# Minibinder substitutions against a GerMN domain-containing protein

The starting design was a 63-residue minibinder that lay with a helix and a strand against its target, a GerMN domain-containing protein from Micromonospora.

Target sequence: MTVGPSGCDSIPGRFAYVHLLQWATDTAIAGNSTTTRIVLFEEQRWRADDASGRVVRSRYPDGNQPTDDSTYYPGELDGPIGPIAADPAALNANIDATQPRFLGPTSVIRGLVSLLGWRTPNQAARTAVLTVLRDTPGITYHGSVTDRAGRTGIGVSATSDDIRFLLILNPTTGELLAYERAALTPPPGSDRTGPLVDDYQLFLVHTRADSSSNS

Starting binder: MYEIEILNEEELDEEELELAEKYIKFLDLFADSLVALSPEVTVIMEDSKGTEFIFTVKEIEEQ

Backbone model:
């Protein structure tokens, strides 16, 4: 199982650069009334192999006033030191360092998001991700799935306790497009049956940069 | 089908109304998930200054 090259595979730089939108919802049902509060953030992440970097987080779309702008010294960012592994066995060790795989396939999905959401894997590493997913029992393949930006990808998910964790990957390159967490059982008091998306990450840019002051 | 309507338009200035239009575009991406919960959902969003933007997302029938 392999993936094609990406234009960003040839881009050099000290930092992996990731630009994403994230939203989380908080929904309350009282009688016949349903109210959802949505927190929508734009986040820019710079991560070097030594786990140094920068994170800028702001309310979207008025990102002129960041809510957080933090610089990290070597070792301070969470997760494994070094580039994401291109060998499946080493990638499994990367995942275990963030989310132990023995806890089930949802931990594999969450571990992959914590790695891929901060790094720009090369083609071999993206192929290793597909190998790990293929070899993980309990992963569901959804075929073509459209993310919330209208991009079509390959959906893979795992479910535990009626919570579905979904990745959407570029169908040609294997690059991470989106991550979704959804409660499949409605909250008490609801007379509807639809899933409730309560966390969504939409990955707009994965590339590399020499400086954390320009993205 | 659904309809998105801003409820507190008269409380917003011109710049805030431009921001509200951007929030509506975001809600178009998410509206299907909201109406799956209830035929009518009140949505509250907040900008970096703490200004609240209040919308209704309502399921509608085609004619």
């Amino acid at each position: 199982m392999t993936v094609g090259p990406s234009g960003c595979d040839s881009i050099p730089g000290r930092f992996a650069y990731v630009h994403l939108l994230q939203w989380a919802t908080d929904t309350a049902i009282a009688g016949n009334s349903t109210t959802t509060r949505i927190v929508l953030f734009e986040e820019q992440r710079w991560r070097a192999d030594d786990a140094s970097g920068r994170v800028v987080r702001s309310r979207y779309p008025d990102g002129n006033q960041p809510t957080d702008d933090s610089t990290y010294y070597p070792g301070e960012l969470d997760g494994p030191i070094g580039p994401i592994a291109a060998d499946p066995a080493a990638l499994n060790a990367n995942i275990d360092a963030t989310q132990p795989r023995f806890l089930g396939p949802t931990s594999v999905i969450r571990g992959l998001v914590s790695l891929l959401g901060w790094r720009t894997p090369n083609q071999a590493a993206r192929t290793a991700v597909l190998t790990v997913l293929r070899d993980t029992p309990g992963i569901t393949y959804h075929g073509s799935v459209t993310d919330r930006a209208g991009r079509t990808g390959i959906g893979v998910s795992a479910t535990s306790d009626d919570i579905r964790f979904l990745l959407i990957l570029n169908p040609t390159t294997g690059e991470l497009l989106a991550y979704e967490r959804a409660a499949l059982t409605p909250p008490p008091g609801s007379d509807r049956t639809g899933p409730l998306v309560d966390d969504y990450q939409l990955f707009l840019v994965h590339t590399r940069a020499d400086s954390s002051s320009n993205s | 089908m659904y309809e998105i309507e801003i409820l507190n338009e008269e409380e917003l200035d011109e710049e805030e109304l431009e921001l509200a239009e951007k929030y509506i575009k975001f809600l178009d991406l998410f509206a299907d998930s909201l109406v799956a919960l209830s035929p009518e959902v009140t949505v509250i969003m907040e900008d970096s200054k703490g200004t609240e933007f209040i919308f209704t997302v309502k399921e509608i029938e085609e004619q």

The binder's second strand paired with target Thr34, Thr36 and Ile38 through backbone hydrogen bonds. On the helix, Phe26 and Phe30 covered a hydrophobic patch around target Trp23 and Ile38, and the helix end met the target loop carrying Ser190 and Arg192. All structures and effects described here came from computation, not experiment.

## Step 1: Val35Thr and Glu46Leu

Val35Thr with Glu46Leu was predicted to be deleterious, and the starting design remained the current lead. Val35 had bonded through its backbone to target Arg192, and Glu46 had formed a salt bridge with target Arg59. Leucine cannot pair with that charge, but the variant could not be placed reliably, leaving the cause uncertain.

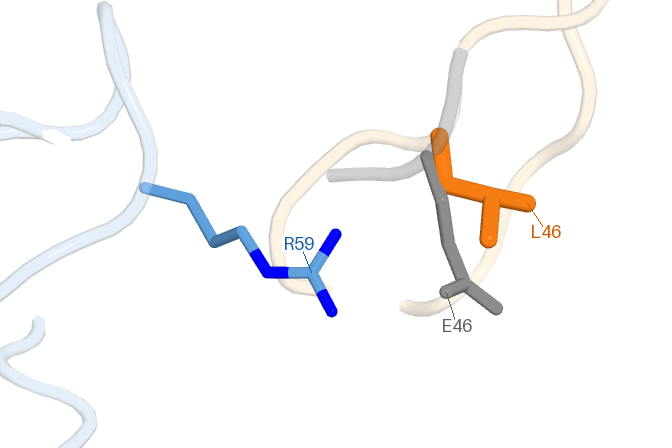
Glu46Leu beside target Arg59, with the old side chain gray, the new one orange and target residues blue. Throughout, dashed lines are the polar contacts of just the one model drawn; the text counts only contacts that most of the models share.

## Step 2: Leu37Met and Glu40Asp

Leu37Met and Glu40Asp gave a large predicted gain, and both were carried forward. Met37 kept leucine's contacts with target Ser190 and Leu196 and also reached target Pro186, Pro187 and Gly194. Binder residue 40 only grazed target Thr34 in either form. Flexible methionine may have fitted the loop better, although neither substitution was tried alone.

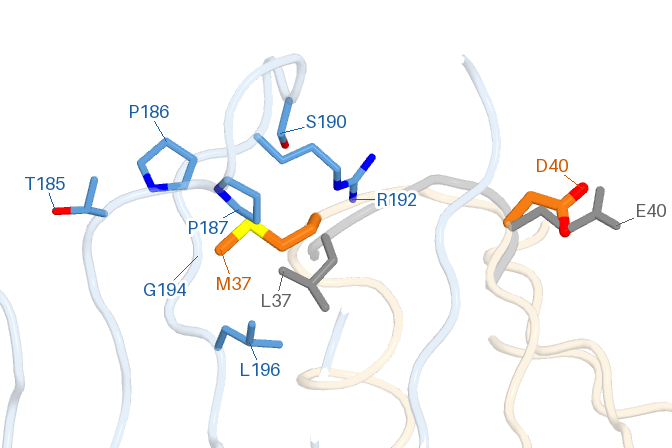
Leu37Met and Glu40Asp, with target Pro186, Pro187, Gly194 and Leu196.

## Step 3: Ala36Val and Ile44Ser

The variant with Ala36Val and Ile44Ser underperformed the current lead in silico. Val36 touched target Leu196 as well as Gly194, and its backbone bond moved from target Arg192 to Ser190. Ser44 preserved the strand pairing but lost isoleucine's packing against target Thr35 and Arg37, a plausible cost of the smaller side chain.

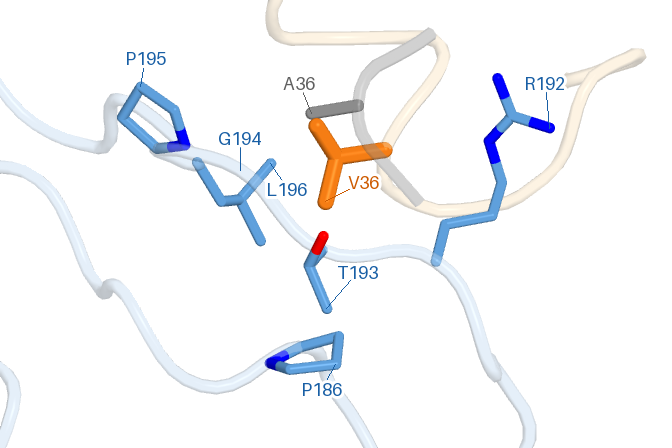
Ala36Val near target Arg192, Gly194 and Leu196.

## Step 4: Phe26Glu and Ala36His

Phe26Glu plus Ala36His was computed to be strongly unfavorable. No dependable binding arrangement emerged. Phe26 had rested on target Trp23 and Leu40, a nonpolar surface ill suited to a charge, and histidine may have been too bulky where Ala36 had met target Gly194.

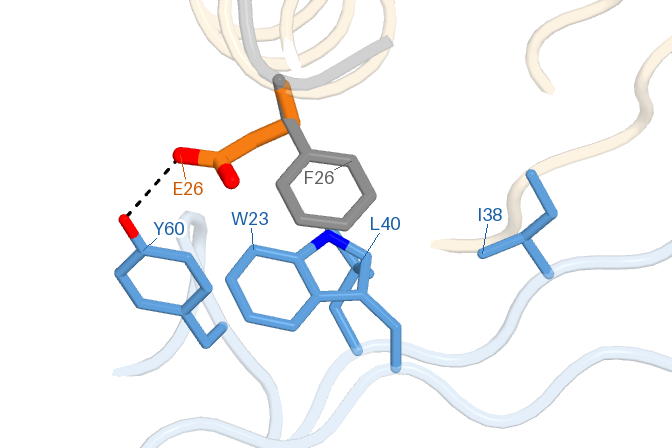
Phe26Glu among target Trp23, Ile38 and Leu40.

## Step 5: Ser33Tyr and Ala36Leu

For Ser33Tyr with Ala36Leu, the predicted effect was strongly negative. Ser33 had bonded to the backbone of target Val197, and Ala36 had lain against target Gly194. Enlarging both may have pushed the helix away, though the new complex was too uncertain to show this.

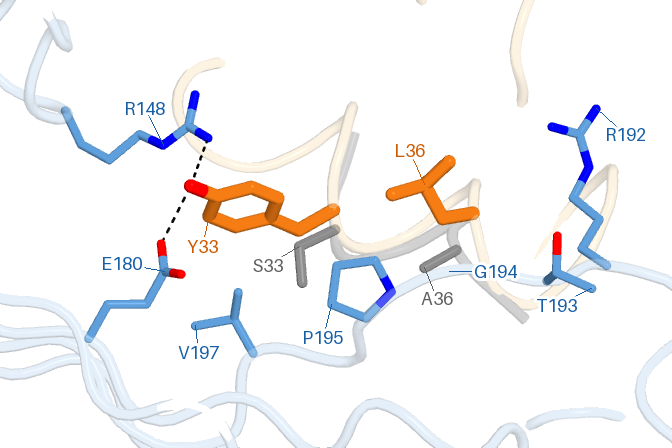
Ser33Tyr and Ala36Leu, with target Arg148, Gly194 and Val197.

## Step 6: Phe26Pro and Ser38Asn

Phe26Pro and Ser38Asn brought a large predicted loss. The binder's position became unresolved. Proline removed the ring that had covered target Trp23 and Leu40, and it tends to break helices. Asparagine might also have disturbed the spot where Ser38 had touched target Thr34.

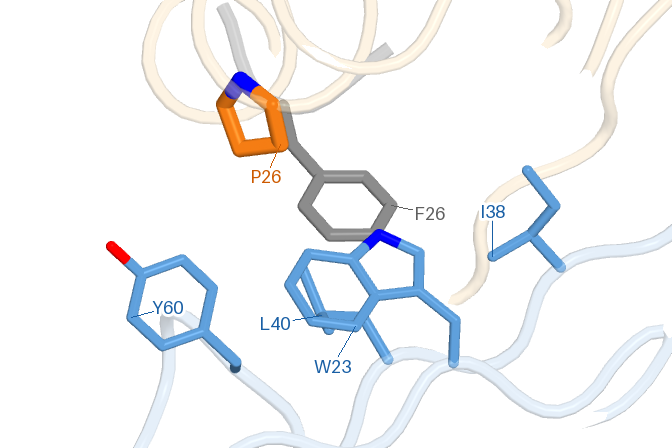
Phe26Pro facing target Trp23, Ile38 and Leu40.

## Step 7: Lys22Phe and Glu59Asn

Together, Lys22Phe and Glu59Asn were predicted to be highly deleterious. Lys22 had leaned on target Pro61, and Glu59 had formed a salt bridge with target Arg192, which neutral asparagine cannot make. Without a trustworthy model of the complex, the two effects could not be separated.

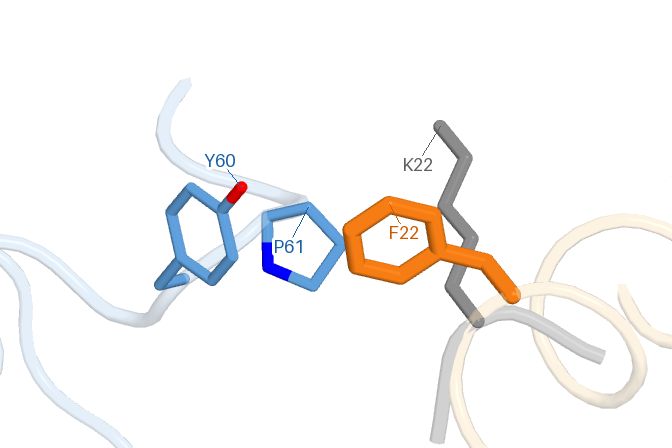
Lys22Phe next to target Tyr60 and Pro61.

## Step 8: Met37Gln and Asp47Asn

Met37Gln with Asp47Asn outperformed the current lead in silico and replaced it. Gln37 gave up packing on target Pro187 and Gly194, but its amide bonded to the backbones of target Ala183 and Gly194. Asn47 removed a negative charge close to target Asp62 and made a backbone bond to target Arg59. Nearby, binder Ala36 gained a backbone bond with target Gly194, and binder Ser38 bonded to target Thr34. The added bonds, reduced repulsion or both could explain the gain.

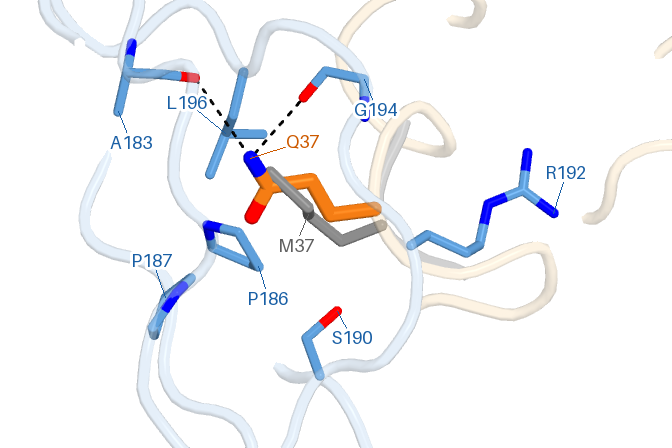
Met37Gln with target Ala183, Pro186, Gly194 and Leu196.

## Step 9: Val41Thr and Lys58Glu

The predicted effect of Val41Thr and Lys58Glu was strongly negative. Val41 had packed against target Thr34, whereas the similarly shaped but polar threonine only brushed it. Binder residue 58 had no lasting target contact before or after. Binder Ala36 and Gln37 both lost their bonds to target Gly194, suggesting a looser hold on the loop.

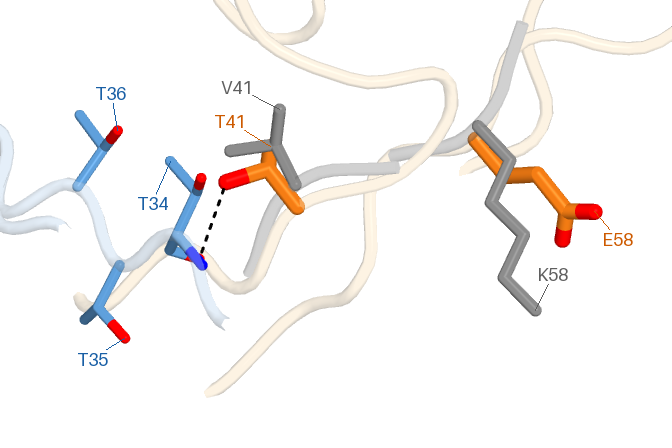
Val41Thr and Lys58Glu, with target Thr34, Thr35 and Thr36.

## Step 10: Ser38Tyr and Glu52Gln

Ser38Tyr combined with Glu52Gln underperformed by a wide margin in silico. The modelled placement was unreliable. Tyrosine may not have fitted where Ser38 had bonded to target Thr34, and glutamine lacked the charge for Glu52's salt bridge with target Arg37.

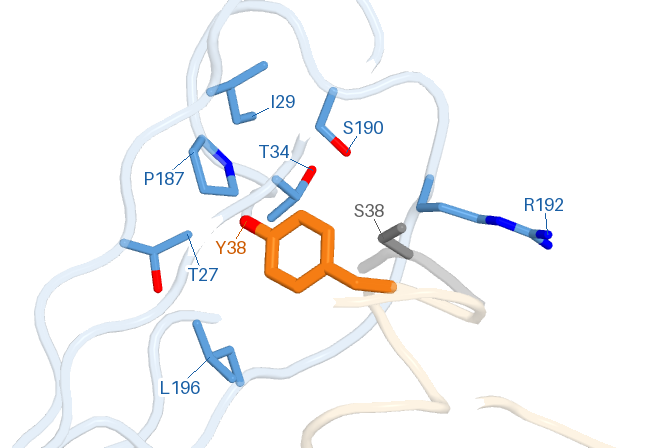
Ser38Tyr near target Thr27, Thr34 and Arg192.

## Step 11: Asp28Arg and Val41Thr

Asp28Arg and Val41Thr produced a predicted loss. Binder residue 28 made no consistent target contact in either form. Thr41 retained valine's packing on target Thr34 and added a bond to its backbone, but the bonds from binder Ala36 to target Gly194 and from binder Ser38 to target Thr34 disappeared, perhaps outweighing it.

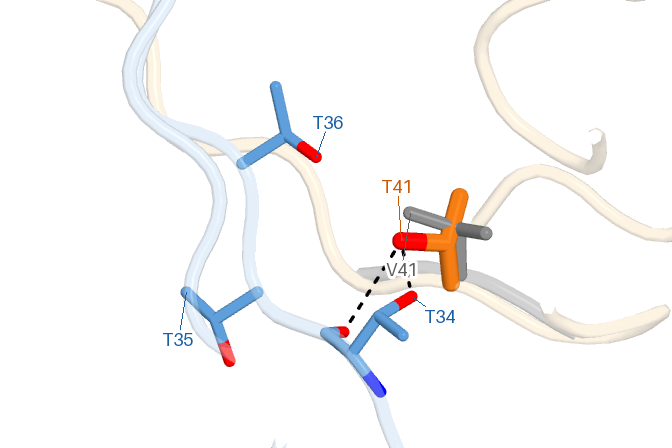
Val41Thr alongside target Thr34, Thr35 and Thr36.

## Step 12: Val41Thr and Thr56Asn

Pairing Val41Thr with Thr56Asn was computed to be unfavorable. Neither version of binder residue 56 engaged the target steadily. Thr41 again bonded to the backbone of target Thr34, while binder Ala36 and Ser38 lost the same bonds. Extra packing on target Pro61 and Pro187 apparently did not compensate.

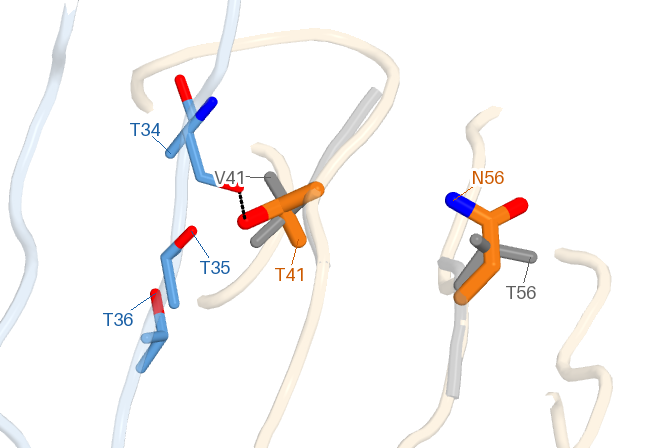
Val41Thr and Thr56Asn, with target Thr34, Thr35 and Thr36.

## Step 13: Asp13Ser and Val41Thr

Asp13Ser with Val41Thr led to a large predicted loss. Binder residue 13 had no stable target contact, and Thr41 packed on and bonded to target Thr34. Every Thr41 variant so far had lost the bond between binder Ala36 and target Gly194, which suggested that threonine unsettled the helix end. It was never tested alone, however, and the contacts did not clearly explain the differing sizes of the losses.

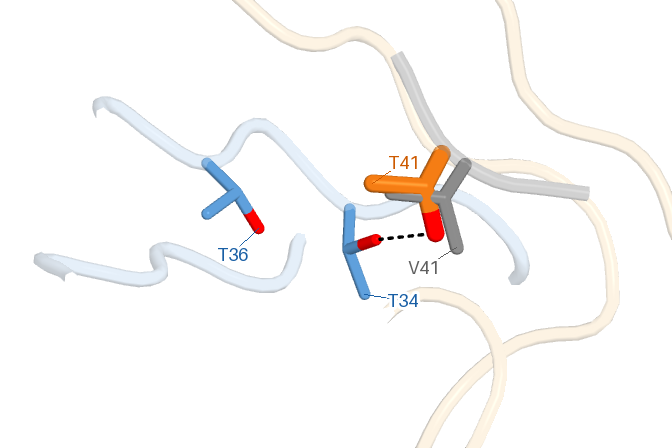
Val41Thr beside target Thr34 and Thr36.

## Step 14: Val43Gln

Val43Gln on its own was predicted to be strongly deleterious. Glutamine still touched target Ile38, as valine had, but binder Phe26 no longer did. Binder Val35 and Ala36 also lost their bonds to target Arg192 and Gly194. A longer, polar side chain probably disrupted the hydrophobic cluster and shifted the helix.

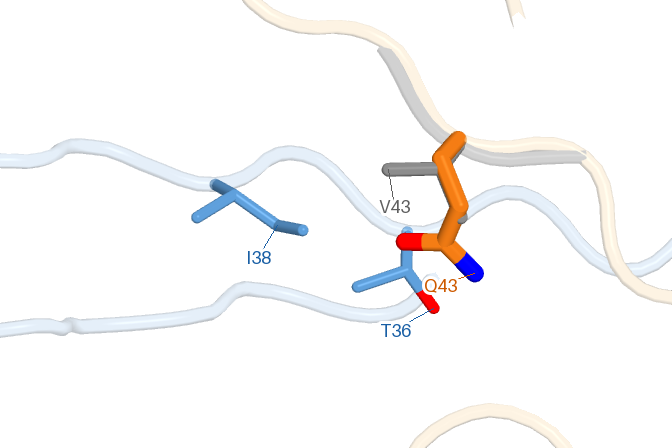
Val43Gln against target Thr36 and Ile38.

## Step 15: Gln37Val

Gln37Val alone was predicted to be beneficial, and this variant became the current lead. Valine lost glutamine's side-chain bonds but kept the packing on target Pro186 and Leu196 and the backbone bond to target Ser190. It added backbone-to-backbone bonds with target Asp191 and Arg192, so the compact side chain may have let the two chains approach more closely. Binder Ser33 switched its hydrogen bond from target Val197 to Arg148.

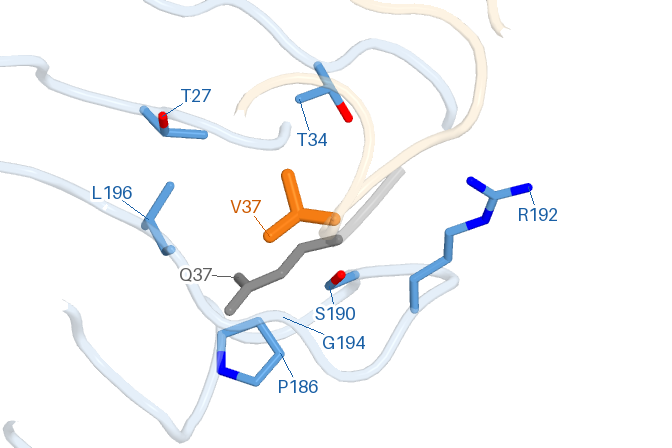
Gln37Val with target Pro186, Ser190, Arg192 and Leu196.

## Step 16: Ser33His and Val37Ile

Ser33His together with Val37Ile was computed to be highly unfavorable. His33 kept serine's contacts and added packing on target Arg148. Ile37 exchanged target Pro186 for Thr27 and lost the backbone bonds with target Asp191 and Arg192. Extra bulk at either position could have displaced the helix end.

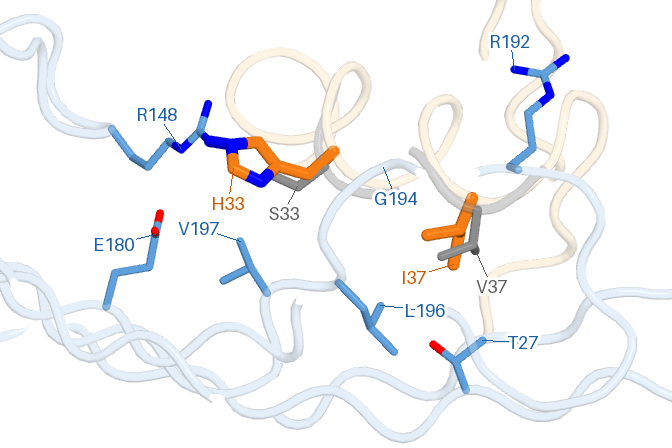
Val37Ile and Ser33His, with target Thr27, Arg148, Arg192 and Leu196.

## The final design and what the target wants

The best design came from step 15 and carried Leu37Val, Glu40Asp and Asp47Asn. It greatly outperformed the start in silico, and its interface was modelled with confidence.

Final binder: MYEIEILNEEELDEEELELAEKYIKFLDLFADSLVAVSPDVTVIMENSKGTEFIFTVKEIEEQ

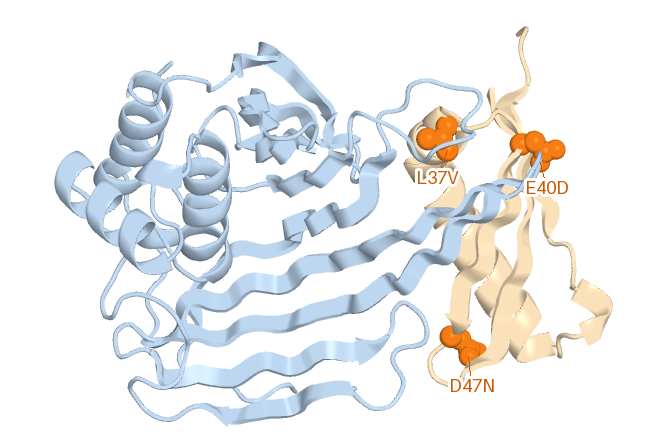
The final complex, with the target pale blue, the binder pale orange and side chains that differ from the start as orange spheres.

The predictions favored a binder that paired its strand with target residues 34 to 38 and covered the patch around target Trp23, Ile38 and Leu40 with nonpolar side chains. Binder Phe26, Phe30, Val43 and Met45 supplied this cover, with Val41 and Ile44 packing along the target strand. At the helix end, the favored design had small residues at binder positions 33, 36 and 38 and valine at 37, with backbone bonds to the target loop.

Around the edge, the predictions favored keeping binder Glu52 and Glu59 opposite target Arg37 and Arg192, and a neutral residue at binder position 47 near target Asp62. They disfavored polar replacements at binder positions 26, 41, 43 and 44, proline at 26, and bulk at 33, 36 and 38. Only Val43Gln and Gln37Val were tested singly, so the other preferences remained more tentative.